Researcher: The target is DXP reductoisomerase C-terminal domain-containing protein, with the sequence MRLAKEAGSSGCCLPAVYNAANEECVAAFVAGRLPFLGMVETLERVLDEAPDFDEPGTVEDVLAAETWARSHAQRIIGEGA

The starting antibody Fv, numbered sequentially along each chain, is VH: DVQLQESGPSLVKPSQTLSLTCSVTGDSVGERGWSWIRKFPGNRLEYMGYVDVDGTTDYNPSLKSRISITRDTSKNQYYLDLNSVTTEDTATYYCANKLLYYWGQGTLVTVSA VL: DIVLTQSPATLSVTPGNSVSLSCRASQSVQFDLHWYQQKSHESPRLLIKYVTVRNSGIPSRFRGRGRGTRFRLSINSVETEDFGMYFCQQSGREPDTFGGGTKLEIK

Modelled complex:
Amino acid sequence: MRLAKEAGSSGCCLPAVYNAANEECVAAFVAGRLPFLGMVETLERVLDEAPDFDEPGTVEDVLAAETWARSHAQRIIGEGA
Amino acid sequence: DVQLQESGPSLVKPSQTLSLTCSVTGDSVGERGWSWIRKFPGNRLEYMGYVDVDGTTDYNPSLKSRISITRDTSKNQYYLDLNSVTTEDTATYYCANKLLYYWGQGTLVTVSA
Amino acid sequence: DIVLTQSPATLSVTPGNSVSLSCRASQSVQFDLHWYQQKSHESPRLLIKYVTVRNSGIPSRFRGRGRGTRFRLSINSVETEDFGMYFCQQSGREPDTFGGGTKLEIK
């Protein structure tokens, strides 16, 4: 009811993208695979490279954005962010 | 201003190993992931594989155990070795970063007796 | 492997007109679809990453859309510098694969 339609703009998906990518960065930092400044750079790239998610977004769209964000953060960390 | 440049032989005989070098300027080979891609006659592109920042590799299964991607951080270069080549390996070979955002100029390698 | 089927194989257009190029994936690649331009004797040039995000320096007349299995690249008001080959590439399922290309040529 409020969940999917209220999160339905691309602006609503960006917080989900940020949070999902940040979780991956924190995990990599704790594991010693990513320095602190690399976390900031990784997050900036994930947000800059996020596709335009459809509007209005469903819960499924938010989950897809989160999945993409985690995968992309992992790709950037593996590239040497 | 990252630049990639392929170098190596333009002619290789069947059953030999094709060895190419990618020279990198404007970035450090040891701090990034790097890829090799080839383009066959007829415009078919094939992703060959990459070496990651931690030195691990992942290869296209179609190349099986024939492919090796290595690097030398002191020379700021990374390398492609493709074993047991046949005429079907004739292609233009490109180096690129792991995500394929920027590419070298490409070098044509012909496999012929 | 994910097969990317591009259509049409060749597209003839008069400069100033708009075109749309198609790329279809054999399985969903979600948003992991990218577009490249390649002119004769040049390396591929990244145009669009992740379906919709123009690479740095790419003119706004290039626009991408799609999701899952169906993707399109639109070129609004084609210019003479736009003629050449266009490839889609997916990175959603290993190994990465490329489409067979669409040749954009002057009519």

Modeller: All structures and binding effects here are computed, not measured.

Researcher: What does VL Y50F/D96Y do? In CDR-L2, VL Y50 lies against target P51, W68 and H72 and hydrogen-bonds to H72 and R75. VL D96, in CDR-L3, has no steady contact.

Modeller: The variant ranks better and becomes the running best. VL F50 gives up the hydrogen bonds but keeps the packing and adds target E49, while VL Y96 only grazes R75. A plain ring may suit the proline and aromatic surface, though this pair alone cannot assign the credit.

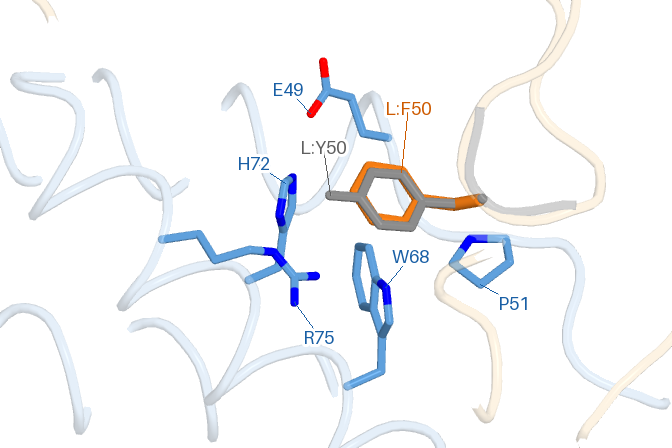
VL Y50F beside target E49, P51, W68, H72 and R75, with the old side chain gray, the new one orange and the target blue. These views use one predicted model apiece and draw its polar contacts as dashes; the discussion ignores those that don't recur across predictions.

Researcher: And VH K98Y? That CDR-H3 lysine rests against target E79.

Modeller: It is predicted to bind far more tightly, and the edit is carried forward. The tyrosine covers target R75 and G78 as well as E79. It probably offers the helix end a broader surface, and it removes a positive charge near R75.

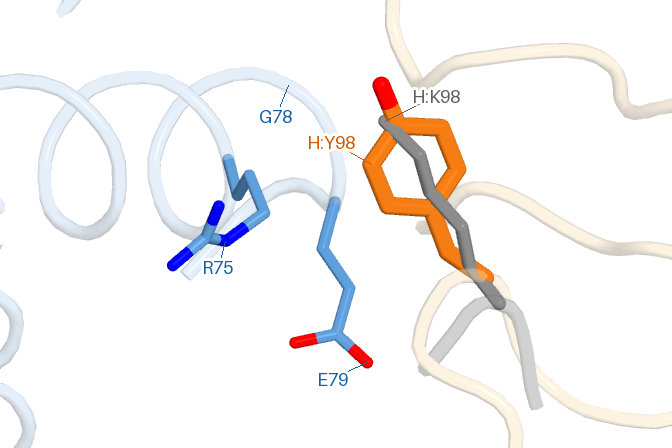
VH K98Y with target R75, G78 and E79.

Researcher: What about VH G33D/VL F31W? VH G33 in CDR-H1 makes a backbone hydrogen bond with target E79, and VL F31 in CDR-L1 sits on P51 and F53.

Modeller: This ranks far worse than the running best. The tryptophan extends to target A64, A65 and W68, but the aspartate presses on E79 without the backbone bond. VH R32 also loses its bond to target G80, and VH V53 its hold on G78. Repulsion between the acids is plausible, though either edit could be responsible.

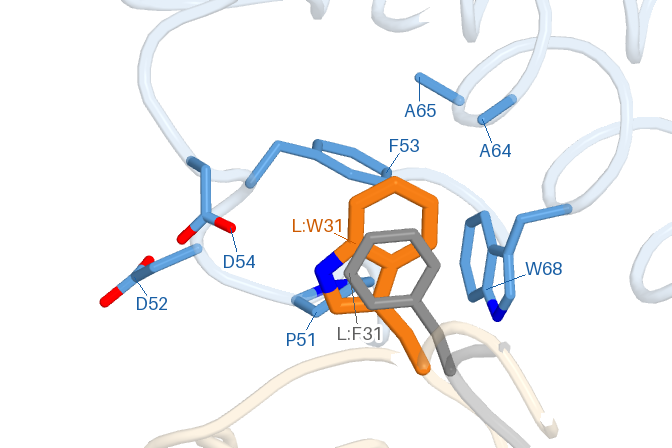
VL F31W with target P51, F53, A64, A65 and W68.

Researcher: Suppose VL F50Y restores the hydroxyl. The phenylalanine currently touches target E49, P51, W68, H72 and R75.

Modeller: That is predicted to destabilize the complex, so phenylalanine stays. The tyrosine regains its hydrogen bonds to target H72 and R75, and VL S91 gains one to R75. However, the packing on E49 goes, as does the salt bridge from VL D32 to R75. The new bonds apparently fail to repay those losses.

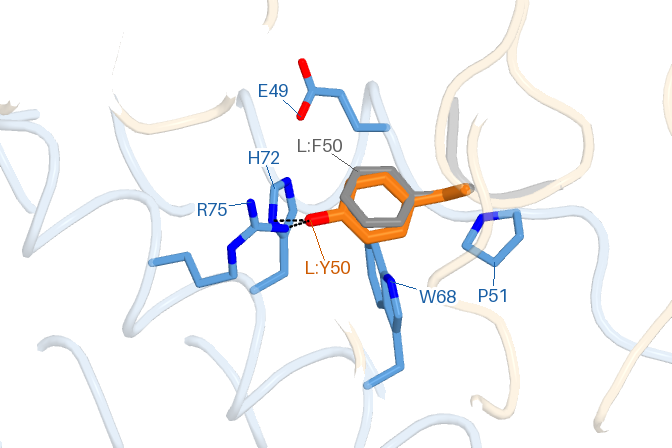
VL F50Y with target E49, P51, W68, H72 and R75.

Researcher: How does VH Y101T/VL F31L fare? VH Y101 in CDR-H3 packs and hydrogen-bonds with target E49, and VL F31 covers P51 and F53.

Modeller: It ranks far worse and is set aside. The variant has no reliable modelled pose, so its contacts are unknown. Both edits replace rings with smaller side chains that may fall short of their partners, but their effects cannot be separated.

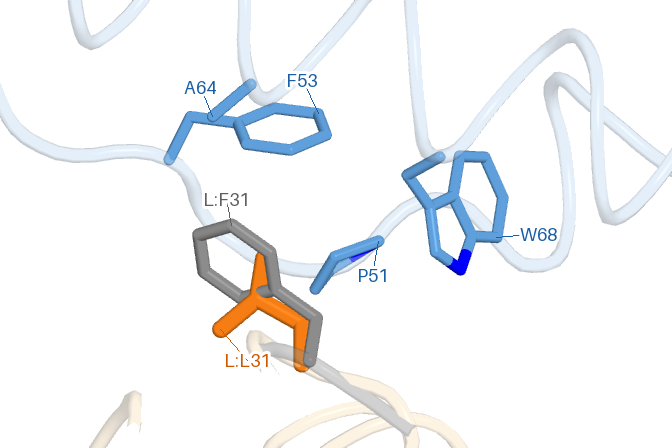
VL F31L laid onto the earlier design's pose, with target P51, F53, A64 and W68.

Researcher: Take VH G33Q/L99K. The glycine has its backbone bond to target E79, and the CDR-H3 leucine leans on R75 and E79.

Modeller: Much weaker binding is predicted, again without a trustworthy pose, and the running best stands. Glutamine might crowd the close backbone approach, or lysine might be repelled by target R75.

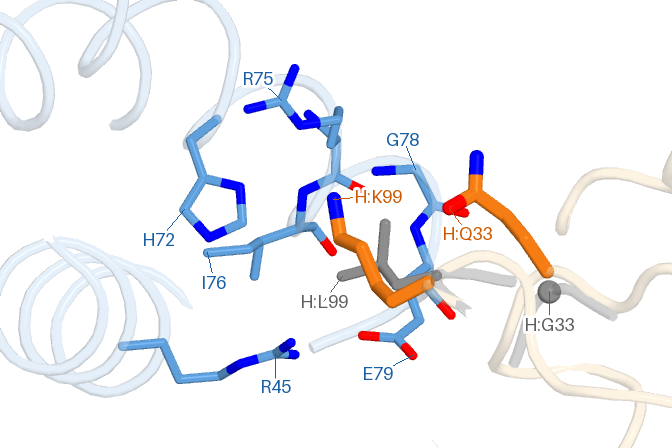
VH G33Q/L99K laid onto the earlier design's pose, with target R45, H72, R75, I76, G78 and E79.

Researcher: What happens with VL V53T? This CDR-L2 valine packs against target E49.

Modeller: The edit is predicted to stabilize the complex and joins the running best. Threonine keeps the packing and adds hydrogen bonds to the backbone of target E49 and A50. Being shaped much like valine, it probably supplies a polar partner where the helix turns into a loop without disturbing the fit.

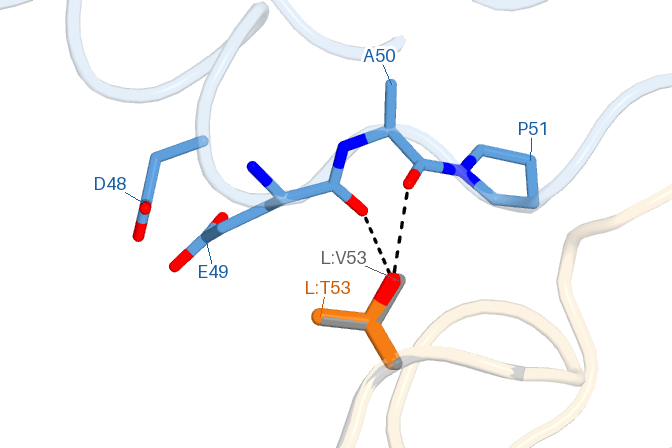
VL V53T with target D48, E49, A50 and P51.

Researcher: And VH R32F? In the running best, that CDR-H1 arginine only brushes target E79 and G80.

Modeller: The variant ranks far worse and is dropped. No dependable pose emerges, and such light contacts don't explain so large a loss. The arginine's positive charge may matter near the target's acidic tail, or it may support its own loop.

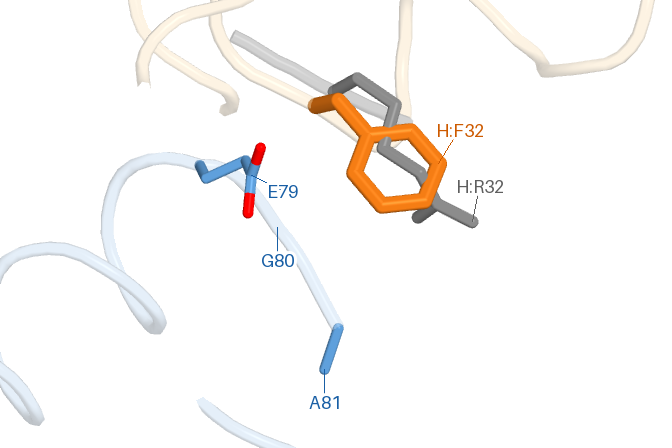
VH R32F laid onto the earlier design's pose, with target E79, G80 and A81.

Researcher: What of VL F50L, where the ring meets target E49, P51, W68, H72 and R75?

Modeller: It is predicted to bind far more weakly, and its placement on the target is uncertain. Hydrophobic character alone seems insufficient: branched leucine probably cannot match a flat ring against the proline and aromatic side chains. VL F50 remains.

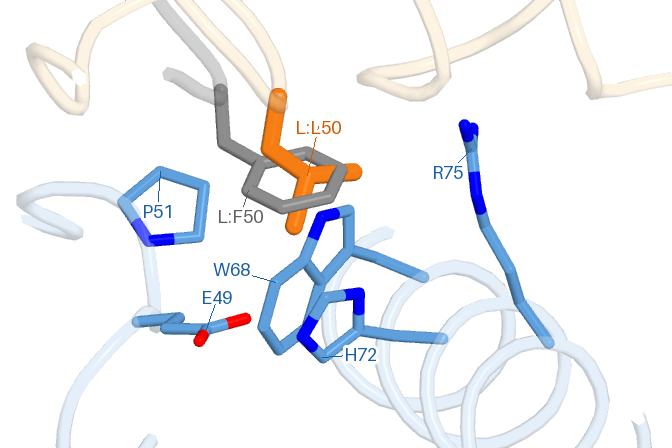
VL F50L with target E49, P51, W68, H72 and R75.

Researcher: How about VH Y101K? The tyrosine hydrogen-bonds to target E49 and lies against it.

Modeller: The predictions show a strongly destabilized complex, so the tyrosine is kept. Lysine could in principle pair with the glutamate, yet it makes no lasting target contact. The rigid ring likely positions its hydroxyl in a way a flexible chain cannot copy, and nearby target R45 may discourage a positive charge.

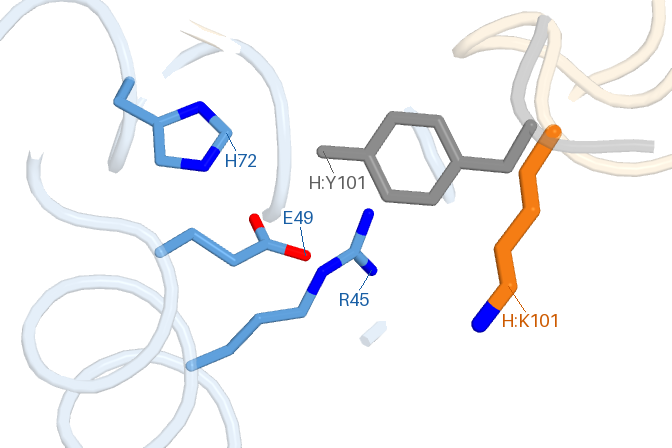
VH Y101K with target R45, E49 and H72.

Researcher: Consider VH D58N/L99W. VH D58 in CDR-H2 has no steady contact, and VH L99 touches target R75 and E79.

Modeller: This ranks better, and both edits enter the running best. The tryptophan spans target R45, H72, R75, I76 and E79, while the asparagine stays off the target. VH Y101 gains a hydrogen bond to R45, VL S91 a backbone bond to R75, and VL F31 packing on W68, although VH D52 and VH V53 let go of target G78. A large ring bridging the helices is the likelier explanation, but neither edit is tested alone.

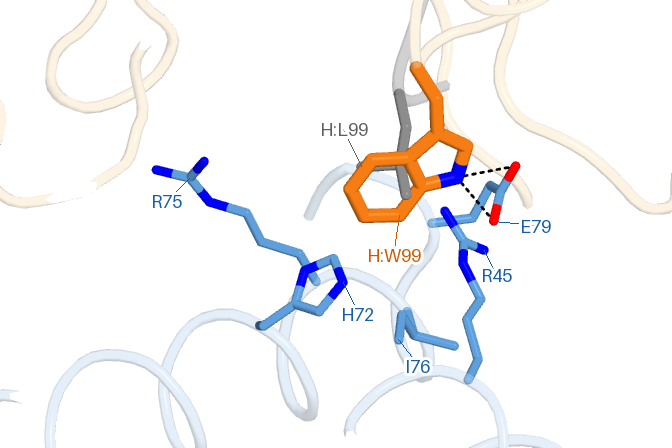
VH L99W with target R45, H72, R75, I76 and E79.

Researcher: What does VH G33S do, now that the glycine only skims target E79?

Modeller: It ranks about the same, so the running best keeps glycine. Serine packs on target E79 and makes a backbone hydrogen bond to it, but VH Y101 loses its bond to R45. The gain and loss may cancel, and a small side chain seems tolerable here.

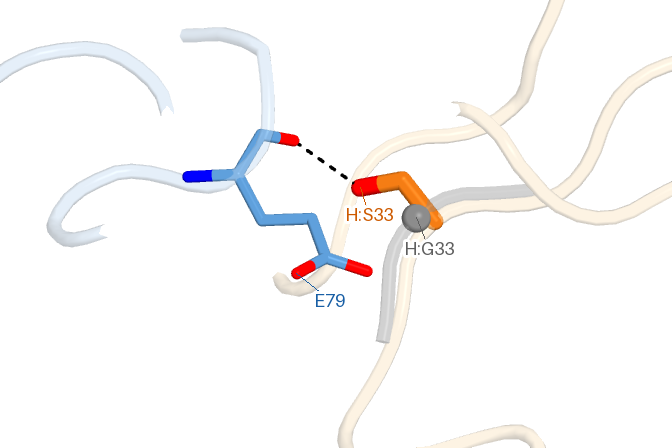
VH G33S with target E79.

Researcher: And VH Y98G/W99F? The tyrosine now rests on target E79, and the tryptophan on R45, H72, R75, I76 and E79.

Modeller: Weaker binding is predicted, and neither edit is kept. Phenylalanine reaches the same residues as tryptophan, while glycine trades the E79 packing for a backbone bond to R75. VL Y96 settles against target R75, and VL S91 loses its bond there. Reduced ring surface may be the cost, at either position or both.

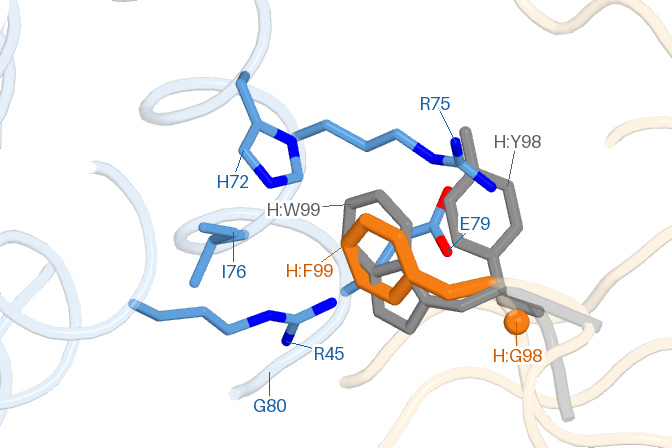
VH Y98G/W99F with target R45, H72, R75, I76, E79 and G80.

Researcher: What about VH D54S, at a CDR-H2 position with no steady target contact?

Modeller: The ranking is essentially unchanged, and the edit is not adopted. Serine also stays clear of the target, which probably explains the indifference. Elsewhere, VL F31 picks up target A64 with no evident benefit.

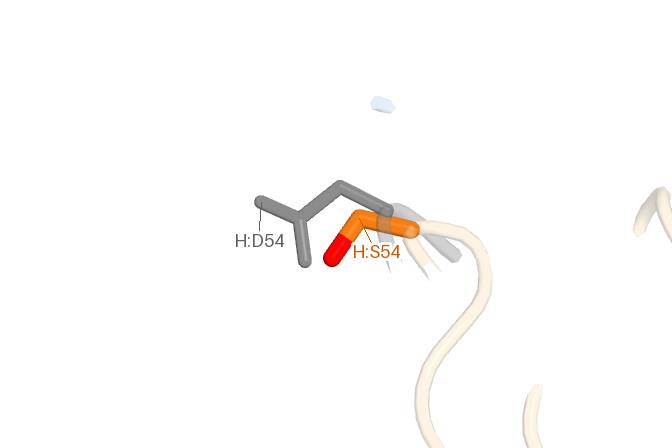
VH D54S, with no target residue close enough to be drawn.

Researcher: How does VL T52V/Y96A compare? VL T52 in CDR-L2 packs on target D52 and hydrogen-bonds to its backbone, while VL Y96 just grazes R75.

Modeller: It ranks far below the running best and yields no convincing pose. Valine has threonine's shape but no hydroxyl to offer the backbone, which is one possible cause. Removing the tyrosine ring could also unsettle the neighbouring loops.

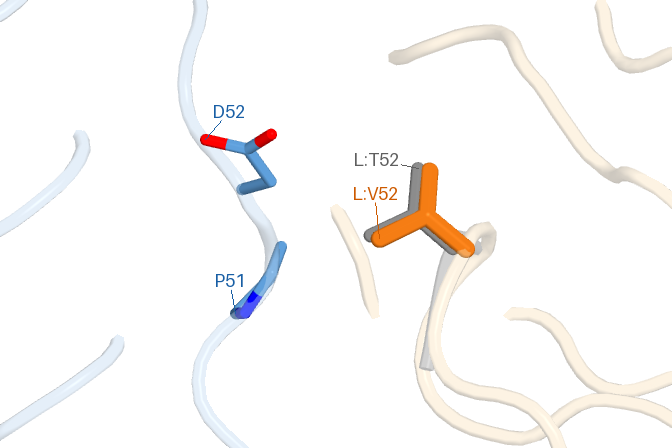
VL T52V with target P51 and D52.

Researcher: Suppose VH Y98L replaces the tyrosine lying on target E79.

Modeller: That is predicted to destabilize the complex greatly, so tyrosine stays. Leucine still touches target E79, and the contacts don't explain the drop. Side-chain size alone doesn't either, since the variant with glycine here suffers less, albeit alongside another edit. Leucine's branched shape may fit this loop poorly.

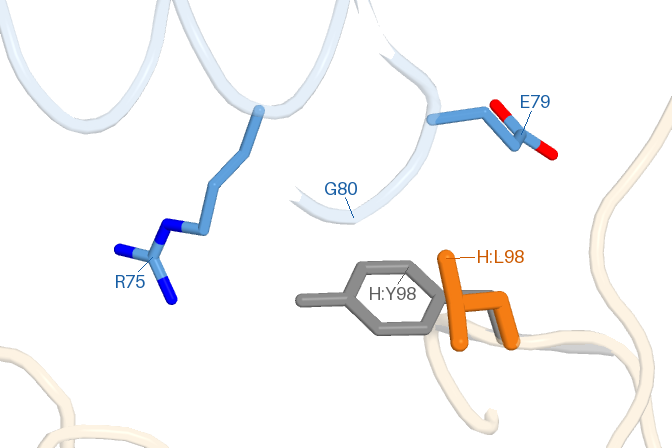
VH Y98L with target R75, E79 and G80.

Researcher: What of VH R32L/VL T53V? The arginine lightly touches target E79. The threonine packs on E49 and bonds to the backbone of E49 and A50.

Modeller: The variant is predicted to bind much more weakly, with no reliable pose, and is discarded. Valine undoes an earlier gain, but earlier designs hold a pose with it. That casts suspicion on losing the arginine, as with VH R32F, without isolating it.

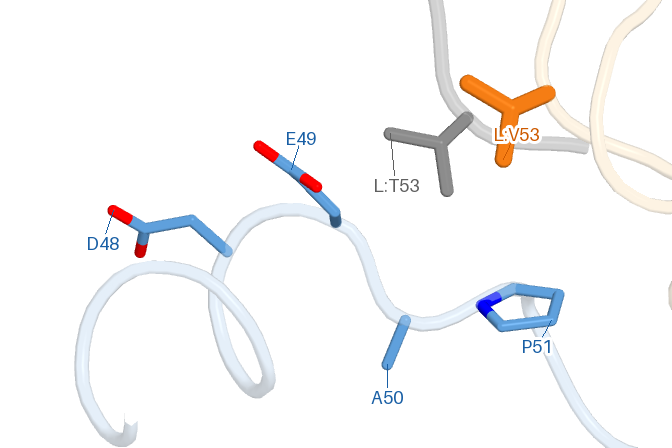
VL T53V with target D48, E49, A50 and P51.

Researcher: And VL T52R, where the threonine packs on target D52 and bonds to its backbone?

Modeller: It ranks far worse, leaving the running best in place. Arginine touches target D52 but forms neither the backbone bond nor a salt bridge. VL F50 loses target P51, and VL T53 its bonds to E49 and A50. New contacts from VH R32 and VH W99 to target G80, and from VH Y101 to R45, don't compensate. The long side chain likely pushes CDR-L2 out of its close fit.

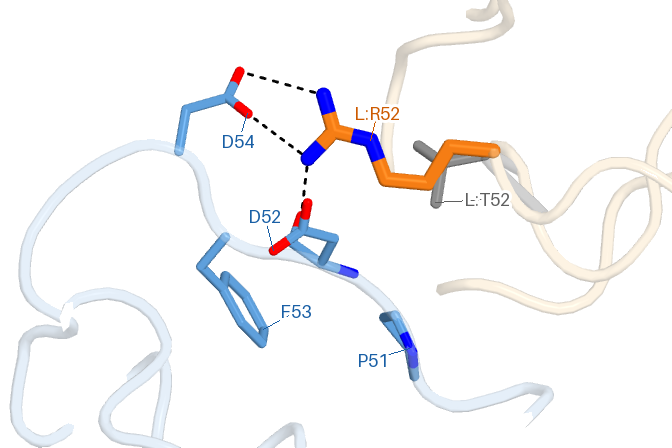
VL T52R with target P51, D52, F53 and D54.

Researcher: Which design is best overall?

Modeller: The one carrying VH D58N/K98Y/L99W and VL Y50F/V53T/D96Y. It ranks far better than the start, with a confidently predicted interface. Its sequence is VH: DVQLQESGPSLVKPSQTLSLTCSVTGDSVGERGWSWIRKFPGNRLEYMGYVDVDGTTNYNPSLKSRISITRDTSKNQYYLDLNSVTTEDTATYYCANYWLYYWGQGTLVTVSA VL: DIVLTQSPATLSVTPGNSVSLSCRASQSVQFDLHWYQQKSHESPRLLIKFVTTRNSGIPSRFRGRGRGTRFRLSINSVETEDFGMYFCQQSGREPYTFGGGTKLEIK

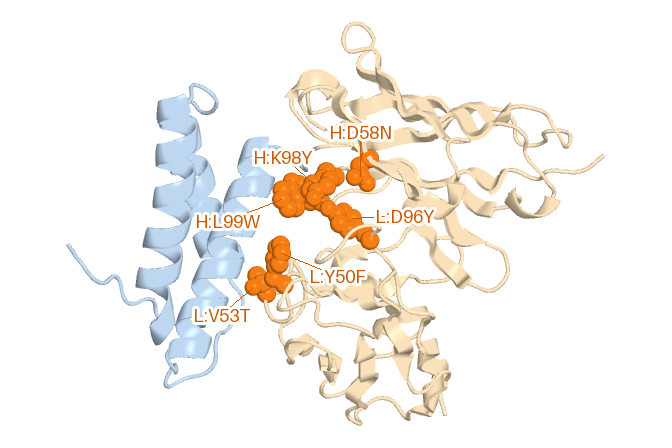
The whole final complex, with the target pale blue, the binder pale orange and side chains that differ from the start as orange spheres.

Researcher: So what does this target want from a binder?

Modeller: The predictions favor aromatic rings on its helices and small hydroxyl side chains along its loop. In CDR-H3, that means VH Y98 on target E79, VH W99 across R45, H72, R75, I76 and E79, and VH Y101 hydrogen-bonding to R45 and E49. The patch around target P51 and W68 prefers phenylalanine at VL 50 to tyrosine or leucine. VL F31 sits alongside and reaches target F53, though it is only ever changed in paired edits.

VL T52 and VL T53 suit the exposed backbone of target E49, A50 and D52. Framework salt bridges, from VL K49 to target E49 and VL R67 to D61, persist but are untested.

The predictions also favor keeping VH R32 despite its light contact, and glycine or serine at VH 33. They argue against leucine at VH 98 or VL 50, and against lysine at VH 101 or arginine at VL 52, even with an acidic target residue close by. At those last two positions, fit appears to matter more than opposite charge.